The target is a ribosomal-protein-serine acetyltransferase from Bacillales.

Target sequence: MSENAQGNGIITKCIQSLTRYLFDEMKLNRIEIQCAAGNTKSIKVPERLGFTAEGIKKDGQWLHDHYEDIVIYSLLEKDWRKMFGNL

Starting nanobody (numbered sequentially, not by an antibody scheme): QVQLVESGGGLVQAGGSLRLSCAASGSTFSDLNIGWYRQAPGKQRDFLAVIIPASIIIYADSVKGRFTISRDNAKNTAYLQMNSLKVEDTAVYYCAADLATDPRLHYWGQGTQVTVSS

In silico complex, binder last:
């Protein structure tokens, strides 16, 4: 099994790039990410990128044949810029 | 090359709802980030929401709780469900798409007008 071909690497780069675009070009003050709690590969990516988990929306999304809980993450522009804005 | 066509805009009374559709062609839809933006006359284009692969969704605070983005990969279509519409939601609404590795949106639709009357 290839440990280097992880889906998290692509999703991490995607969220990093979107976050920079939204703060730098779209001039947002705050962004919010919603991620299904059962998506165990992706649920840690916002935390690694400096997002704060703010809560869980119970049964927040219908997914095929069942409801999933949704973890809600947020990040302020000023905190992002302090941590990542010079990269 | 990706082509995007928005539909579902129109005139709606305040408090009402609309669902916008963004039909995409020309690439593997499930690999795209699909976002919604809007631009009112004399204002800059605002970000509303984006859905990326792995069903992760990002929302702007201005529409939190009122607008919901979704996608149907079998139909190559993304949706923006807009509820509790206000006069200040009047704008041209655009969908946009890019590859997950390059979020500087490469492809824009033509836009669809949404007008909310009191």

All structures and binding effects described here are computed rather than measured.

## Step 1: positions 50 and 56

With alanine in place of Val50 and serine in place of Ile56, both in the binder's CDR2, predicted binding is greatly weakened relative to the incumbent, the best design so far. Position 50 only grazes target Leu18 in either form. Ile56 rests against target Ile15 and Ser42, whereas the small, polar serine merely brushes Ile33, Gln34 and Cys35. The pose shifts, and the binder loses Tyr59's backbone hydrogen bond to target Glu32 and Asp61's packing against Arg30. Reduced hydrophobic bulk may be responsible, but the two substitutions cannot be separated. The starting design is retained.

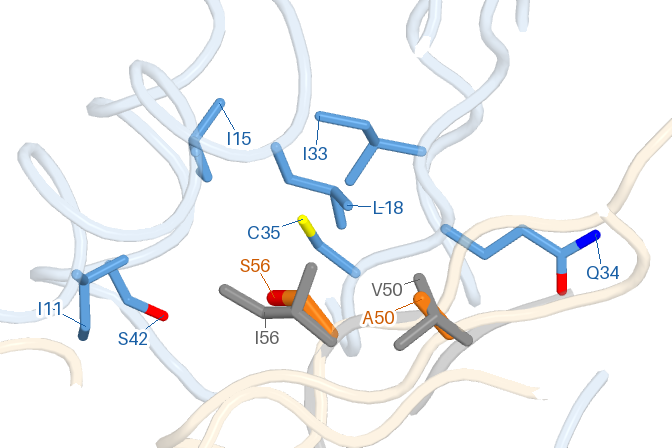
Ser56 and Ala50 near target Ile15, Leu18, Ile33 and Ser42, with old side chains gray, new ones orange and target residues blue. Throughout, dashed lines are the polar contacts of just the one model drawn; the text goes by what most predictions agree on, which may be fewer bonds.

## Step 2: positions 55 and 58

Glycine in place of Ser55 and tryptophan in place of Ile58, both in CDR2, are together predicted to be strongly affinity-reducing. In the incumbent, Ser55 lies at the fringe of target Gln34, while Ile58 sits between Leu18 on a target helix and Ile33 on a target strand. The variant cannot be placed reliably on the target, so no new contacts can be read. Both substitutions are dropped.

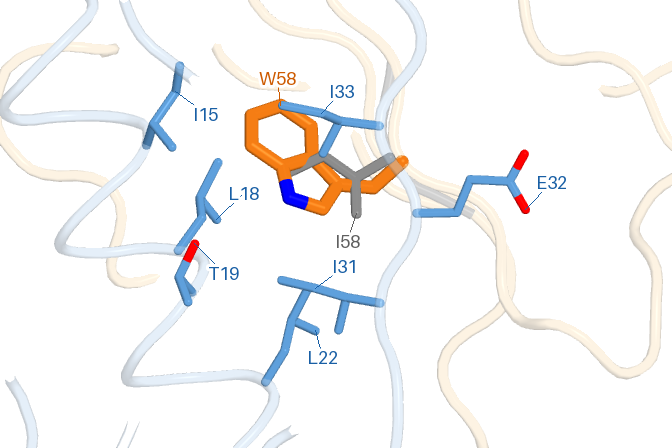
Tryptophan in place of Ile58, with target Leu18, Leu22, Ile31 and Ile33.

## Step 3: position 103

The variant with methionine in place of Pro103, in CDR3, is expected to bind about as well as the incumbent. Proline lies against Ser17 and Leu18 of the target helix. The longer methionine keeps both and reaches Tyr21, and binder Val50 settles against Leu18. The added contact brings no evident advantage, and proline stays.

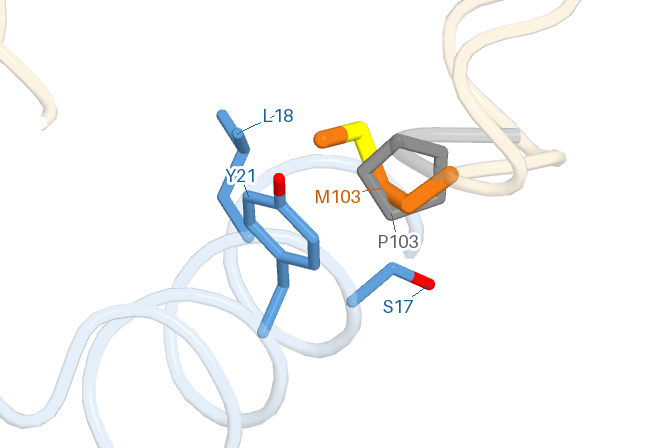
Methionine in place of Pro103, with target Ser17, Leu18 and Tyr21.

## Step 4: position 55

With glycine in place of Ser55 as the only substitution, predicted binding is essentially unchanged. Either residue makes only glancing contact with target Gln34, so the serine hydroxyl appears to contribute little. This points toward the tryptophan as the source of the loss in step 2. Serine is retained.

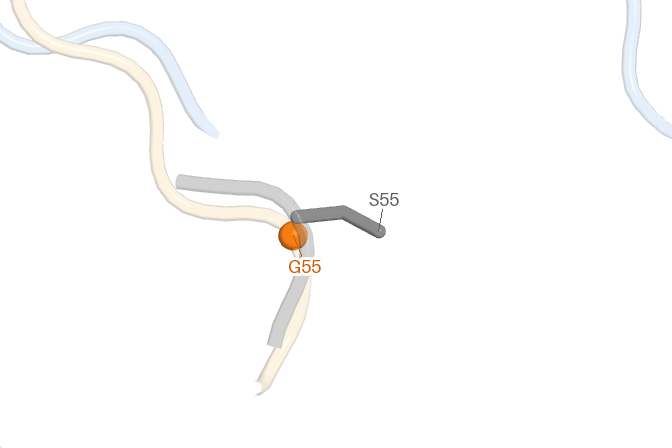
Glycine in place of Ser55, with no target residue close enough to be drawn.

## Step 5: position 57

Tyrosine in place of Ile57, in CDR2, is predicted to be affinity-neutral. The backbone hydrogen bond to target Gln34 persists, and the ring adds packing against Gln34 and Gln61. Nearby, binder Ile52 gains contact with target Leu18 as Ile58 loses it. Position 57 seems to act mainly through its backbone, which would explain its tolerance of a larger side chain. The incumbent stands.

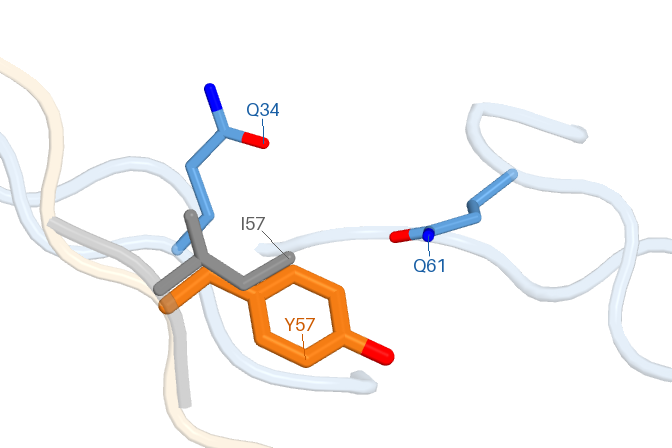
Tyrosine in place of Ile57, with target Gln34 and Gln61.

## Step 6: position 58

The variant carrying only tryptophan in place of Ile58 is expected to bind far worse. Tryptophan keeps isoleucine's contacts with target Leu18 and Ile33 and adds Ile15, Leu22 and Ile31, so a lack of contact is not the explanation. The rigid indole is plausibly too bulky for the hydrophobic groove between helix and strand. This substitution is sufficient for a loss like that in step 2 and is discarded.

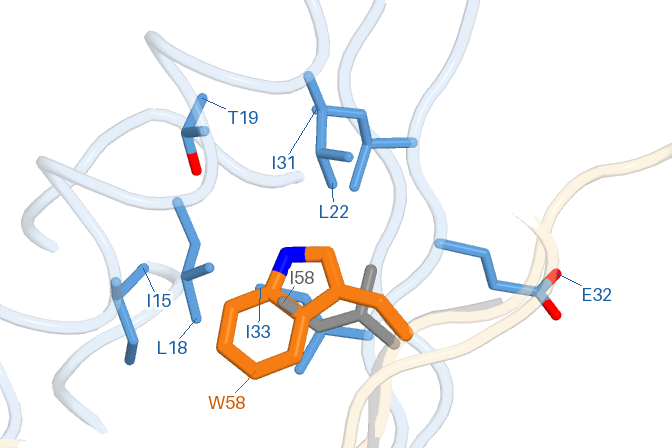
Tryptophan in place of Ile58, among target Ile15, Leu18, Leu22, Ile31 and Ile33.

## Step 7: position 53

With valine in place of Pro53, in CDR2, computed binding stays level with the incumbent. Both residues only skim target Ile11. Elsewhere, binder Val50, Ile58 and Pro103 gain contact with target Leu18, Ile31 and Lys13, respectively, while Ile52 leaves Cys14 and Tyr59 loses its backbone bond to Glu32. These gains and losses may offset each other. Proline is kept.

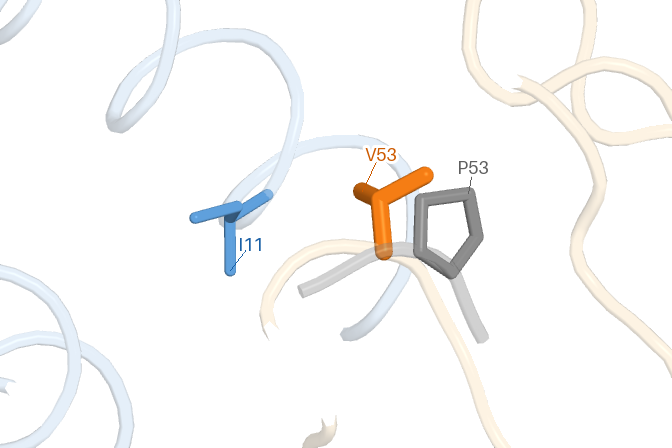
Valine in place of Pro53, beside target Ile11.

## Step 8: positions 56 and 57

Arginine in place of Ile56, combined with serine in place of Ile57, is predicted to be strongly affinity-reducing. No dependable pose emerges to compare with Ile56's packing on target Ile15 and Ser42 or Ile57's backbone bond to Gln34. A long, charged side chain may suit the largely nonpolar site at 56 poorly, and serine favors an extended backbone less than isoleucine does. Neither substitution is isolated, and neither is carried forward.

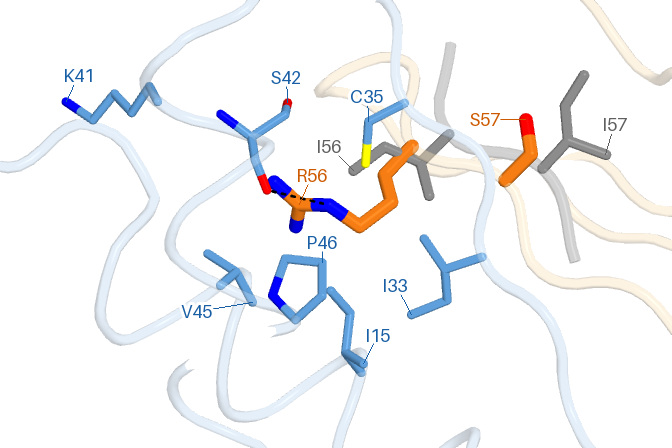
Arg56 and Ser57, with target Ile15, Ile33, Cys35, Lys41 and Ser42.

## Step 9: position 52

The variant with tyrosine in place of Ile52, in CDR2, is expected to bind worse. Tyrosine retains isoleucine's contacts with Cys14 and Ile15 on the target helix and extends to Leu18. Binder Ile58 loses Leu18, and Ile56 picks up target Val45. A large ring with a polar tip may fit this nonpolar surface less well than a compact aliphatic group. Isoleucine remains.

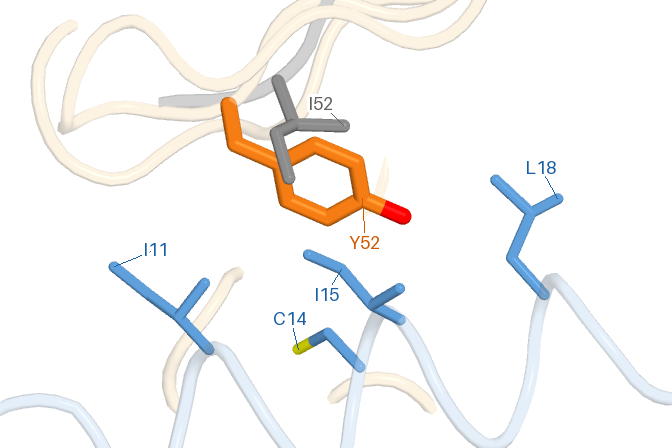
Tyrosine in place of Ile52, with target Cys14, Ile15 and Leu18.

## Step 10: position 52

With leucine in place of Ile52, predicted binding is about unchanged. Leucine holds on to target Cys14 and trades Ile15 for Leu18. The two isomers share size and hydrophobicity, which probably lets them cover the helix comparably. The substitution is not adopted at this step.

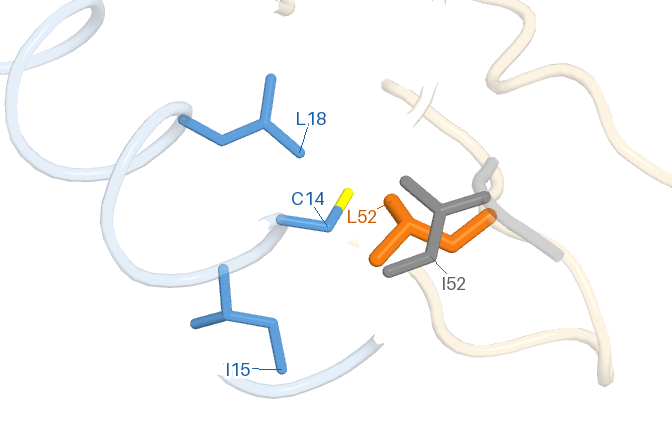
Leucine in place of Ile52, with target Cys14, Ile15 and Leu18.

## Step 11: position 52

Glutamate in place of Ile52 is predicted to be affinity-reducing. It touches target Cys14 but gives up Ile15, while binder Ile58 gains contact with Leu22. A carboxylate without a charged partner is probably costly to shield from water here. Taken with the tyrosine and leucine results, this suggests that position 52 prefers a medium-sized aliphatic residue. The incumbent is unchanged.

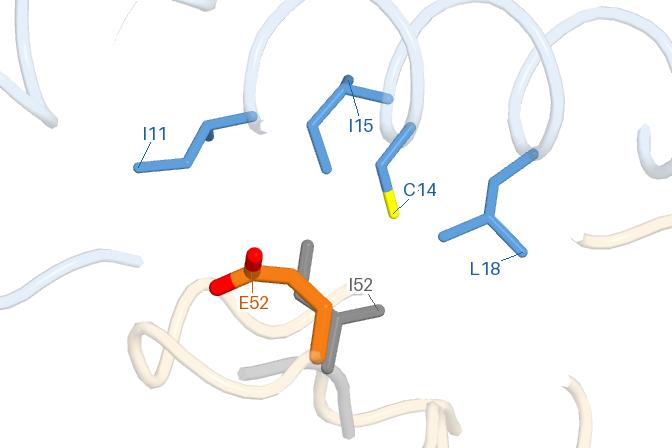
Glutamate in place of Ile52, near target Ile11, Cys14, Ile15 and Leu18.

## Step 12: position 58

The variant with methionine in place of Ile58 is expected to bind better. Methionine preserves the contacts with target Leu18 and Ile33 and adds Ile31 on the strand. Its slender, flexible chain can presumably follow the groove further than branched isoleucine without the crowding inferred for tryptophan. The Met58 design becomes the incumbent.

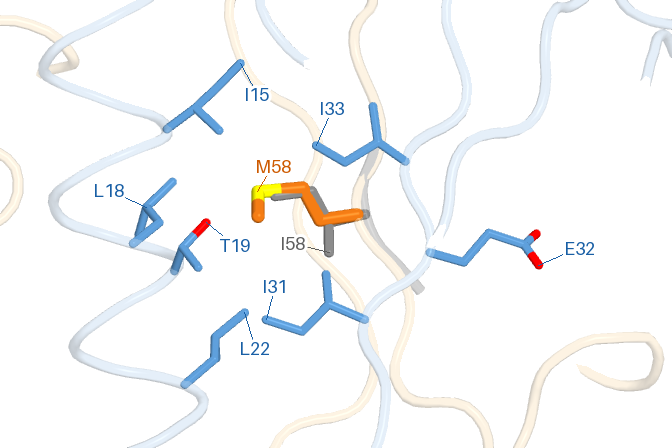
Methionine in place of Ile58, with target Leu18, Ile31 and Ile33.

## Step 13: position 56

With leucine in place of Ile56, predicted binding is weakened relative to the new incumbent. There, Ile56 contacts target Ile15, Cys35 and Ser42. Leucine keeps the latter two but exchanges Ile15 for Ile33, and binder Leu105 gains contact with target Tyr21. Because hydrophobicity is preserved, the loss suggests a preference for isoleucine's shape, consistent with the paired substitutions in steps 1 and 8. Ile56 is retained.

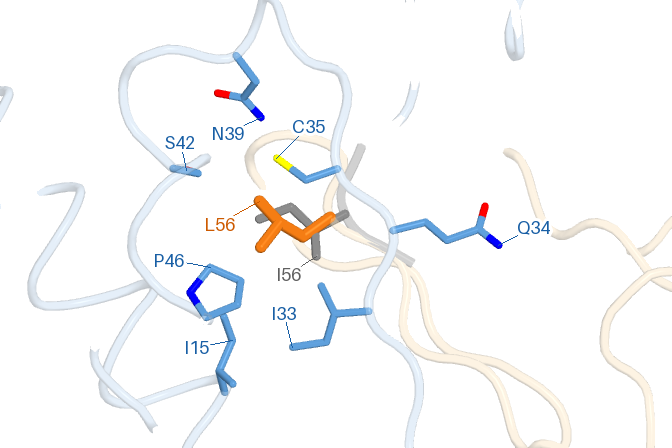
Leucine in place of Ile56, with target Ile15, Ile33, Cys35 and Ser42.

## Step 14: positions 52 and 59

Leucine in place of Ile52 and lysine in place of Tyr59, both in CDR2, are together predicted to be affinity-enhancing. Leu52 now covers target Leu18 as well as Cys14 and Ile15, and binder Met58 gains Ile15 as Ile56 releases it. Lys59 keeps the backbone bond to target Glu32, and its side chain lies along that residue, whereas tyrosine lay against Gln34.

A positive charge may suit this acidic neighbor, although no salt bridge is modelled. Leucine alone was neutral in step 10, but that design lacked Met58, and lysine is not tested alone, so the gain belongs to the pair. Both substitutions join Met58 in the incumbent.

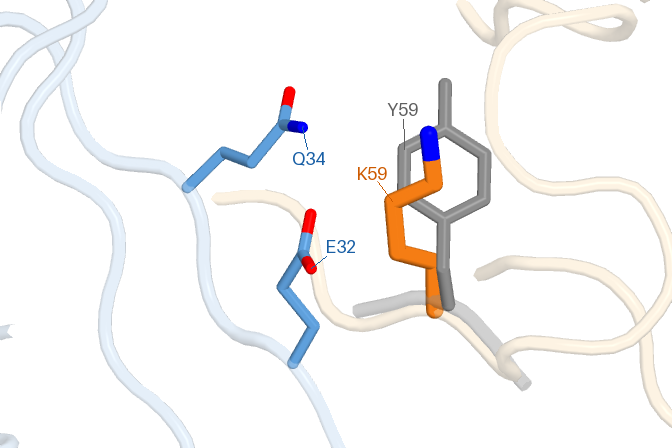
Lysine in place of Tyr59, with target Glu32 and Gln34.

## Step 15: position 55

On this background, the variant with glycine in place of Ser55 is expected to bind about the same. Position 55 again sits at the margin of target Gln34. Binder Ile56 regains target Ile15 and Thr101 meets Ile10, without appreciable benefit. The result agrees with step 4, and serine stays.

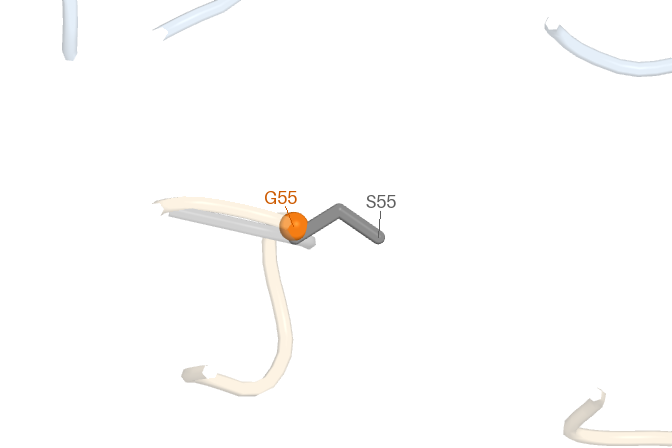
Glycine in place of Ser55, with no target residue near enough to appear.

## Step 16: position 59

With arginine in place of Lys59, predicted binding is essentially unchanged. Arginine maintains the backbone bond and packing with target Glu32 and adds a salt bridge to it. However, binder Ala54 loses its backbone hydrogen bond to target Asn39, and Ile56 loses contact with Ser42. These losses may cancel any gain from the ion pair. Lysine is kept.

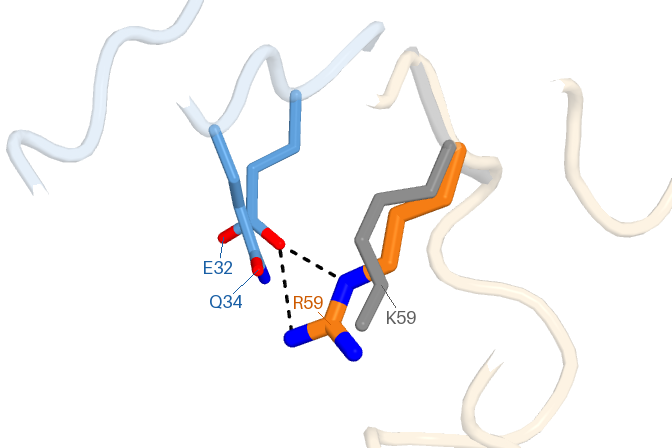
Arginine in place of Lys59, with target Glu32 and Gln34.

## Step 17: position 101

Leucine in place of Thr101, in CDR3, is predicted to be affinity-neutral. Threonine scarcely reaches Ile10 on the target helix, while leucine rests against it. The contact is chemically compatible but probably too peripheral to matter, and the substitution is not adopted.

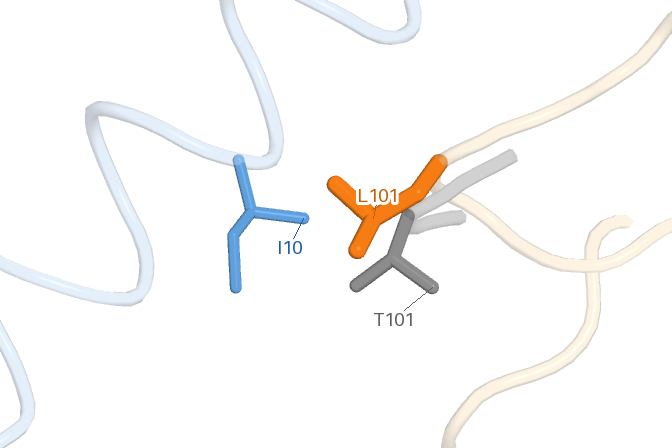
Leucine in place of Thr101, beside target Ile10.

## Final design and target preferences

The best design is the incumbent from step 14, carrying Leu52, Met58 and Lys59. Its interface is modelled with confidence, and it is predicted to bind far better than the starting nanobody.

Final sequence: QVQLVESGGGLVQAGGSLRLSCAASGSTFSDLNIGWYRQAPGKQRDFLAVILPASIIMKADSVKGRFTISRDNAKNTAYLQMNSLKVEDTAVYYCAADLATDPRLHYWGQGTQVTVSS

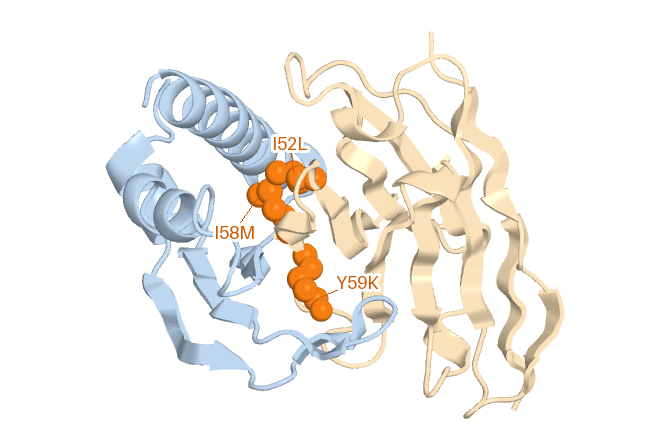
The final complex, with the target pale blue, the binder pale orange and the side chains that differ from the start as orange spheres.

The predictions favor a binder whose CDR2 runs along the target strand, with backbone bonds from positions 57 and 59 to Gln34 and Glu32, while presenting aliphatic side chains to the adjacent helix. They favor leucine or isoleucine at 52 against target Cys14, Ile15 and Leu18, flexible methionine at 58 between Leu18 and Ile33, and isoleucine at 56 beside Ser42. Lysine at 59 is favored in combination with Leu52, and arginine serves about equally.

The surrounding contacts come from binder residues that are never varied. Tyr37 and Phe47 cover the hydrophobic patch around target Met26, Asp61 forms a salt bridge with Arg30, Ala54 bonds through its backbone to Asn39, and His106 rests on Tyr21. The single substitutions at 53, 55, 57, 101 and 103 make little predicted difference.

The predictions disfavor tryptophan at 58, tyrosine or glutamate at 52, and leucine at 56, as well as the pairs that put serine or arginine at 56. On this target, they favor a close aliphatic fit at the core over simply adding contact.